Antibody Fv variants against a putative pre-16S rRNA nuclease

Target, the putative pre-16S rRNA nuclease of Pelagibacter ubique: MITIEDFKIKHTNKVRFIGLDLGSKRIGVSICDERQSIATPFKTINKTNTNELIDELKIIIKDNNIGGIIVGNPVNMDGSLGRSAQSVNDVASNISKSIDLPVILWDERLSTVGAFNLSSLLDVNVSKRVKTIDQNAAAFILQGAIDFLNN

Starting Fv: VH: EVQLVESGGGLVQPGGSLRLSCAASGFTFSSYFMNWVRQAPGKGLEWVGEIRNKALKYTTHYAESVKGRFTISRDDSKNSLYLQMNSLKTEDTAVYYCARGPEYILGSGWYADYFDPWGQGTTVTVSS VL: DIVMTQTPLSLSVTPGQPASISCKSSQSLLDSDGKTFLNWVLQKPGQSPQRLIYEVSKRFSGVPDRFSGSGSGTDFTLKISRVEAEDVGVYYCMQSINHPTFGQGTKLEIK

Modelled complex:
């Protein structure tokens, strides 16, 4: 795995990224365009082990020409790593060892602009948000990261 | 019955090596994180390290006091946990407990908390 | 490492009287999922440690209701409403938000 800061220096334009929400029992996947401007919900993976997850990710990567993987890092508000963040970090490390693409942990607190905008919209449409929570969470993660990368 | 039974303790000189074993029974060993906890004579409990399950590729973590000297491994086909202790110091003198950590299932979450059950302990004495 | 500090380190209690043990952590034990990972463990004389309380206030199966846990953030308390002879031993608080660390232990004795 590499840092988002190192990735910002080294990343190439014109590839797509996927975003992963590993913090739930159903794994949300999002994808961005080749211009890396807009993240959209993509699919949900219901897998019981890391090997099955990696196998499905390899298919997605090949079919969509993916050049990087962004994993949401659910750190506590004080910046410490709780049990949830530790589990996500271990899964991300396993993915990084098995897939020959950059895997980046995105600190979900750094999506302040994205979180702020989404929070404003969600306050108005709470019942509609519940329909696609898994994929929307993954899109939120990816959007925050590509916004940072394009800053 | 859920049981953990440690073995392999004994007397060893400083700088020596010793390998502890823990035999598990009565539960699905392969789905649980497994731990070593130690207690020096007259002192409190100290976490030594953890090995995670197969789903997390058996990753290990260690207390700073033992990092680089101790290695945790497991064999799920034998329901066994191991602690390889190298470069032993007199400070490593303790009762060593095998302790079952949580169950973790990717996509489902964490089940059970630290620590239940504990083994009976095996005594390691590091003395010249 | 998260440091766990217990007070007092020793208690002597008349049977039937209450006991209270304080535990402070060097950082918050609150996880991003809303759970707080503070545990209490008892080691009776000559025995292996055994579980008492998890997630601050939840009793393990078989733990009498005279044991109660409370607290939040970094400050936690274990209370025994009426101490019995079988409660003698050393009580440890333990965090499990990271790799576990224990308090120093509180030895409970009967007067």

The site spans a helical stretch of the target, including R83, Q86, S87, D90 and N94, and nearby loops around K25, T48 and N76. In the starting design, CDR-H2 lies against target T50, D90 and N94, while CDR-H3, CDR-L1 and CDR-L3 converge on target R83.

Binder residues are marked VH or VL, and numbering is sequential along each chain. All structures here are modeled, so every effect on binding is a prediction, not a measurement. Each variant is made from and compared with the parent sequence, the best design up to that point.

1. The edit is VH A to Q at position 55, in CDR-H2, where the alanine backbone hydrogen bonds to target T50. The variant ranks worse and is set aside. Its placement on the target is uncertain, so contacts cannot explain the result, though a longer side chain may fit poorly where the backbone comes so close.

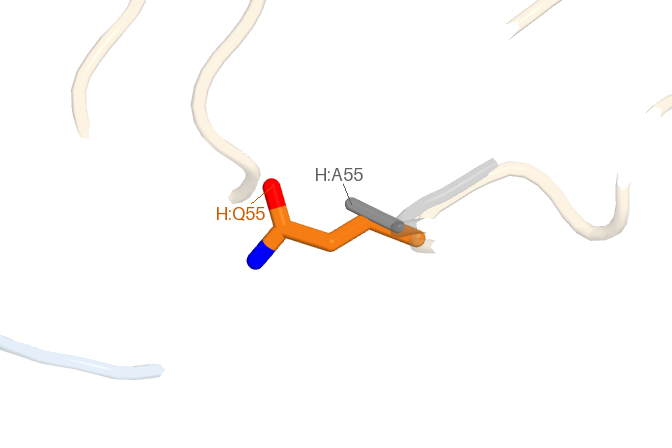
VH A to Q at position 55, with the old binder laid onto the new pose: the old side chain is gray and the new one orange, and no target residue (blue in close-ups) is near enough to draw. Each close-up shows one of several predicted models, with close polar atoms joined by dashes; the description keeps to bonds found in a majority of the models.

2. In CDR-L3, the edit is VL N to R at position 98. The asparagine rests against target Q86 and hydrogen bonds to it. Predicted affinity falls sharply, and the parent sequence stays. No reliable pose emerges. One possibility is that a long, positive side chain is poorly suited to a patch near target R83.

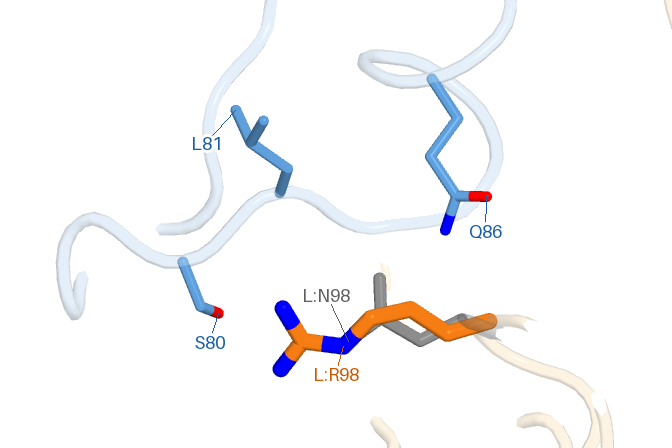
VL N to R at position 98, with target S80, L81 and Q86.

3. The same asparagine, with its hydrogen bond to target Q86, takes another edit: VL N to F at position 98. Predicted affinity rises sharply, and this variant becomes the parent sequence. The ring gives up the hydrogen bond but lies against both target L81 and Q86. Elsewhere, VH L56 meets target S87 and VH W110 bonds to the target R83 backbone, while VL L30 and VL D31 lose some contacts. Covering the nonpolar leucine with an aromatic ring probably outweighs the lost polar interactions.

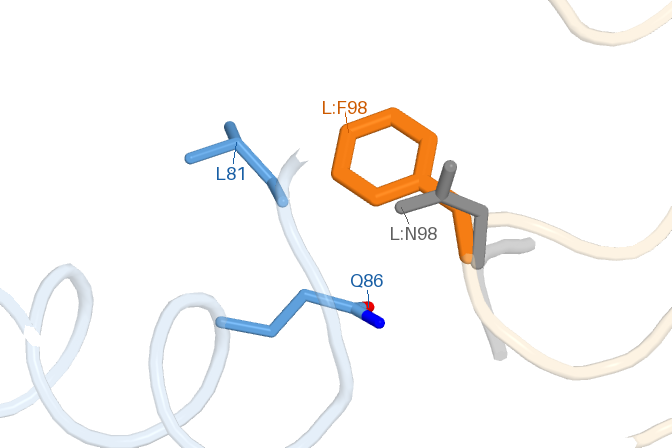
VL N to F at position 98, beside target L81 and Q86.

4. This variant carries VH K to S at position 57, in CDR-H2. In the current parent sequence, the lysine lies along target T50, N51 and N94 and hydrogen bonds to N51. Predicted binding is essentially unchanged, so the lysine stays. Serine keeps a bond to target N51 without the packing, and other contacts shift in both directions. The long, charged side chain appears dispensable.

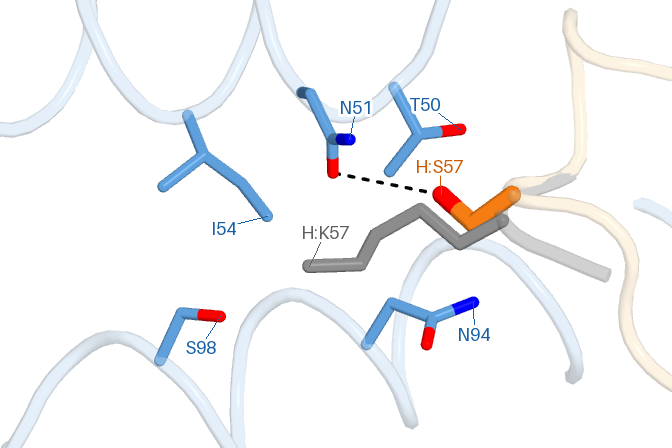
VH K to S at position 57, with target T50, N51, I54, N94 and S98.

5. Next door, the edit is VH L to H at position 56. The leucine touches target S87, and its backbone hydrogen bonds to target N94. The edit is computed to be strongly unfavorable and is dropped. The variant cannot be placed with confidence, so it is only an inference that this spot prefers an aliphatic side chain to a polar ring.

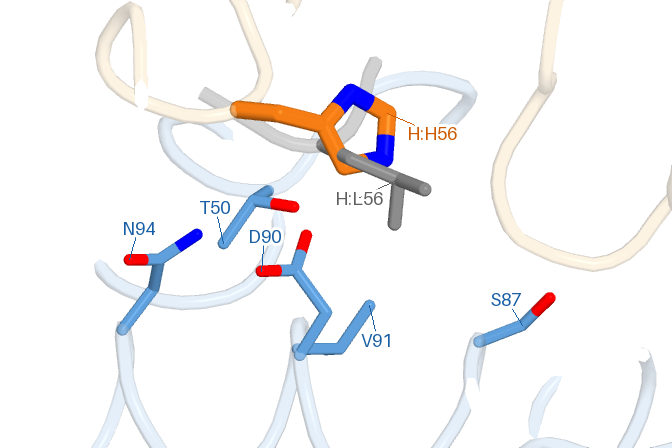
VH L to H at position 56, with target T50, S87, D90, V91 and N94.

6. The edit VH K to T at position 57 replaces the lysine that contacts target T50, N51 and N94. The variant ranks about level with the parent sequence and is not kept. Threonine stays against target T50 and N94 and hydrogen bonds to N94, while VH T59 loses its own bond to that residue. This looks like an even exchange of polar contacts.

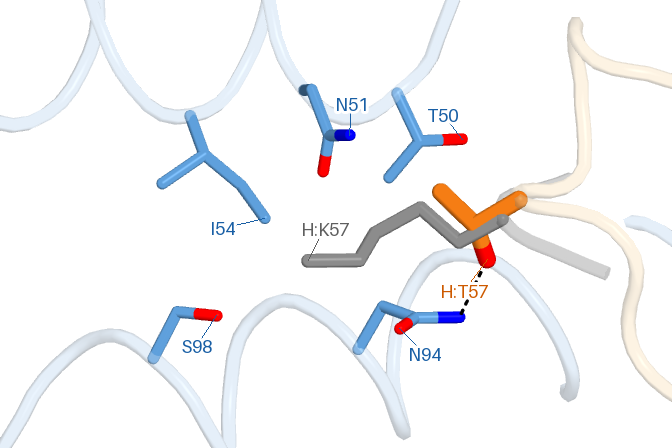
VH K to T at position 57, among target T50, N51, I54, N94 and S98.

7. The edit VH K to A at position 57 again replaces the lysine lying along target T50, N51 and N94. Predicted binding is improved, and the alanine is carried forward. It only grazes those residues, and VH A55 and VH L106 lose contact with target N49 and L53, respectively. The contacts do not explain the gain. Since serine and threonine make little difference, the benefit may come from a side chain that is both small and nonpolar, with no polar group to strip of water.

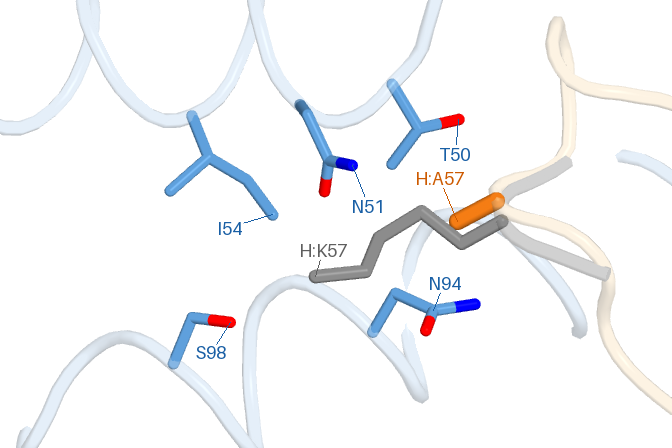
VH K to A at position 57, shown with target T50, N51, I54, N94 and S98.

8. Two edits come together: VH L to Y at position 56 and VL D to W at position 31. The leucine sits against target S87, and the aspartate, in CDR-L1, hydrogen bonds to the target R83 backbone. The variant ranks far worse and is discarded. It has no dependable pose. Either bulky ring could crowd the interface; the histidine result casts suspicion on VH position 56, but the two effects cannot be separated.

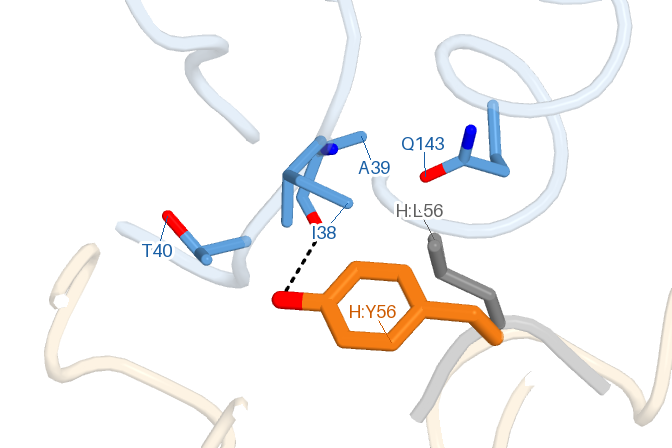
VH L to Y at position 56, with the old binder laid onto the new pose and target I38, A39, T40 and Q143 drawn.

9. This variant pairs VH A to R at position 112, in CDR-H3, with VL F to H at position 37, in CDR-L1. The alanine scarcely reaches target R83, while the phenylalanine presses against it. Predicted affinity holds about steady, and neither edit is kept. The histidine retains that packing and adds a hydrogen bond, while the new arginine makes little contact. Gains elsewhere include a bond from VH R52 to target Q86. Extra positive charge near target R83 may offset these additions.

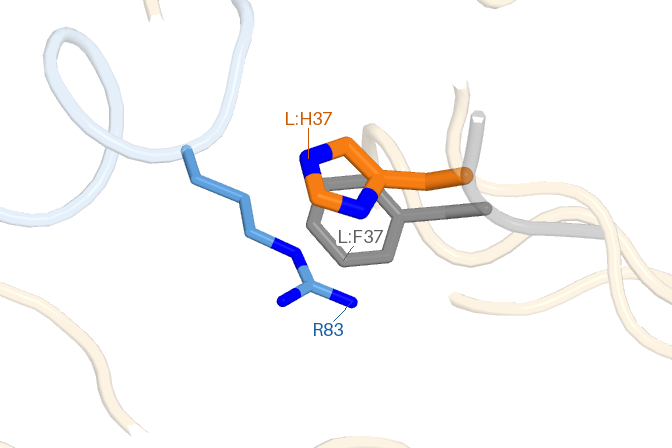
VL F to H at position 37, next to target R83.

10. Here the edits are VH A to N at position 112 and, in CDR-L1, VL S to Y at position 32. The old residues only brush target R83 and N76, respectively. Predicted binding is about the same, leaving the parent sequence in place. The asparagine remains marginal, and the tyrosine bonds to target N76 through its backbone. Backbone hydrogen bonds are both gained and lost elsewhere. Neither new side chain seems to find much to engage.

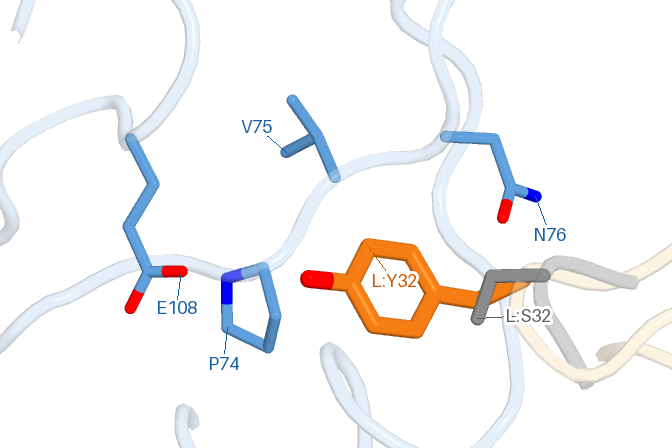
VL S to Y at position 32, with target P74, V75, N76 and E108.

11. The variant combines VH A to G at position 112 with VL F to Y at position 37. The alanine is at the fringe of target R83, and the phenylalanine lies against it. The pair is computed to be slightly favorable, and both edits enter the parent sequence. The glycine backbone now hydrogen bonds to target R83, while tyrosine preserves the ring contact. Losing the methyl group may let the backbone approach, but neither edit is tested alone.

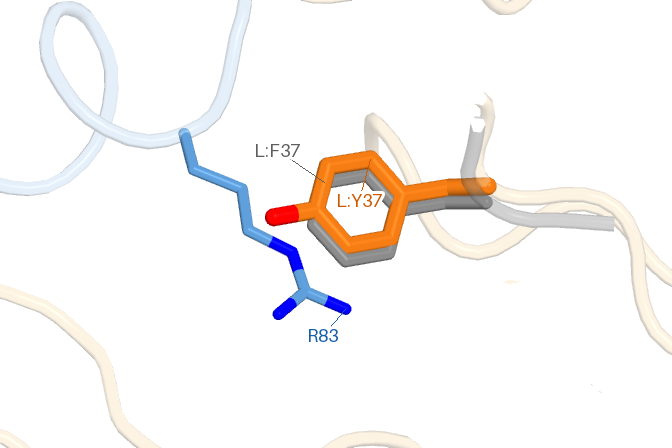
VL F to Y at position 37, beside target R83.

12. In CDR-L3, the edit is VL S to D at position 96. The serine hydrogen bonds to target R83 through both backbone and side chain. The edit is computed to be roughly neutral and is not retained. Aspartate keeps the backbone bond and forms a salt bridge with target R83, but VH D113 loses its own bridge to that arginine. One acidic partner apparently just replaces another.

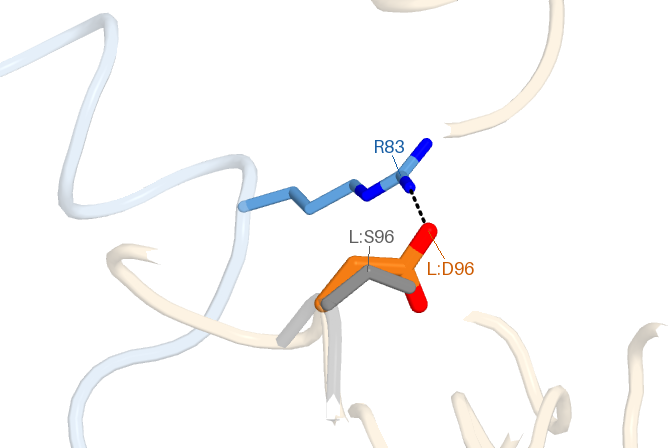
VL S to D at position 96, with target R83.

13. The edit is VH Y to L at position 114, a CDR-H3 residue in only glancing contact with target R83. The variant ranks about the same, so the tyrosine stays. Leucine is similarly peripheral. VL S96 loses its bonds to target R83, and VH A55 gains contact with target N49. The ring at VH position 114 seems to contribute little directly.

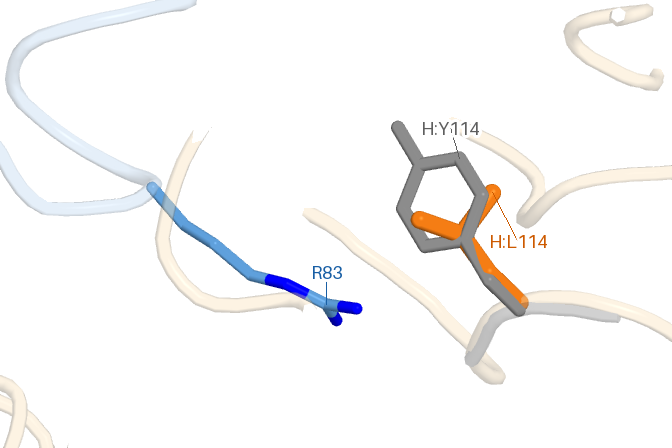
VH Y to L at position 114, shown with target R83.

14. Also in CDR-H3, the edit is VH L to P at position 106, where leucine contacts target I27, T48 and N49. Predicted affinity rises slightly, and the proline is kept. It settles against target K47 and T48. VH R52 and VH A57 gain packing with target D90 and N94, respectively, while losses include the backbone bond between VH G107 and target K25. Proline may stiffen the loop in a useful shape, though these mixed changes leave the cause open.

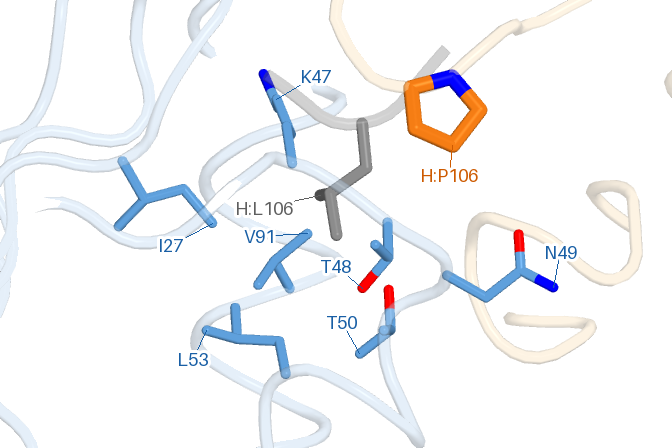
VH L to P at position 106, with target residues including I27, K47, T48 and N49.

Variant 14 is the best design overall and ranks far better than the start. It carries VH A57, VH P106, VH G112, VL Y37 and VL F98.

Final Fv: VH: EVQLVESGGGLVQPGGSLRLSCAASGFTFSSYFMNWVRQAPGKGLEWVGEIRNKALAYTTHYAESVKGRFTISRDDSKNSLYLQMNSLKTEDTAVYYCARGPEYIPGSGWYGDYFDPWGQGTTVTVSS VL: DIVMTQTPLSLSVTPGQPASISCKSSQSLLDSDGKTYLNWVLQKPGQSPQRLIYEVSKRFSGVPDRFSGSGSGTDFTLKISRVEAEDVGVYYCMQSIFHPTFGQGTKLEIK

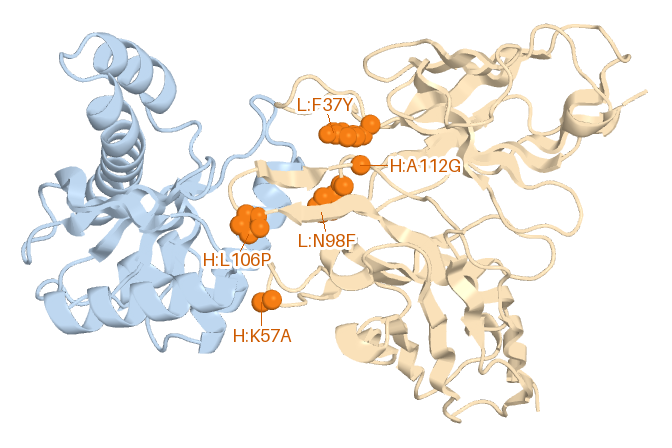
The whole final complex, with the target pale blue, the binder pale orange and the side chains that differ from the start as orange spheres.

The predictions favor a binder that surrounds target R83 with an acid at VH D113, aromatic rings at VH W110 and VL Y37, and backbone hydrogen bonds from VH G112 and VL S96. An additional acid at VL position 96 brings no clear benefit. The largest predicted gain comes from a nonpolar ring at VL position 98, covering target L81 and Q86.

Along the helix, the favored design keeps the salt bridge from VH R52 to target D90 and the aliphatic VH L56 against target S87. Alanine is preferred to lysine, serine or threonine at VH position 57, and proline has a slight edge over leucine at VH position 106.

The predictions argue against arginine at VL position 98, glutamine at VH position 55, histidine at VH position 56, and the pairing of VH Y56 with VL W31. Across these variants, a new hydrogen bond or salt bridge often leaves predicted binding unchanged, especially when it takes the place of an existing one.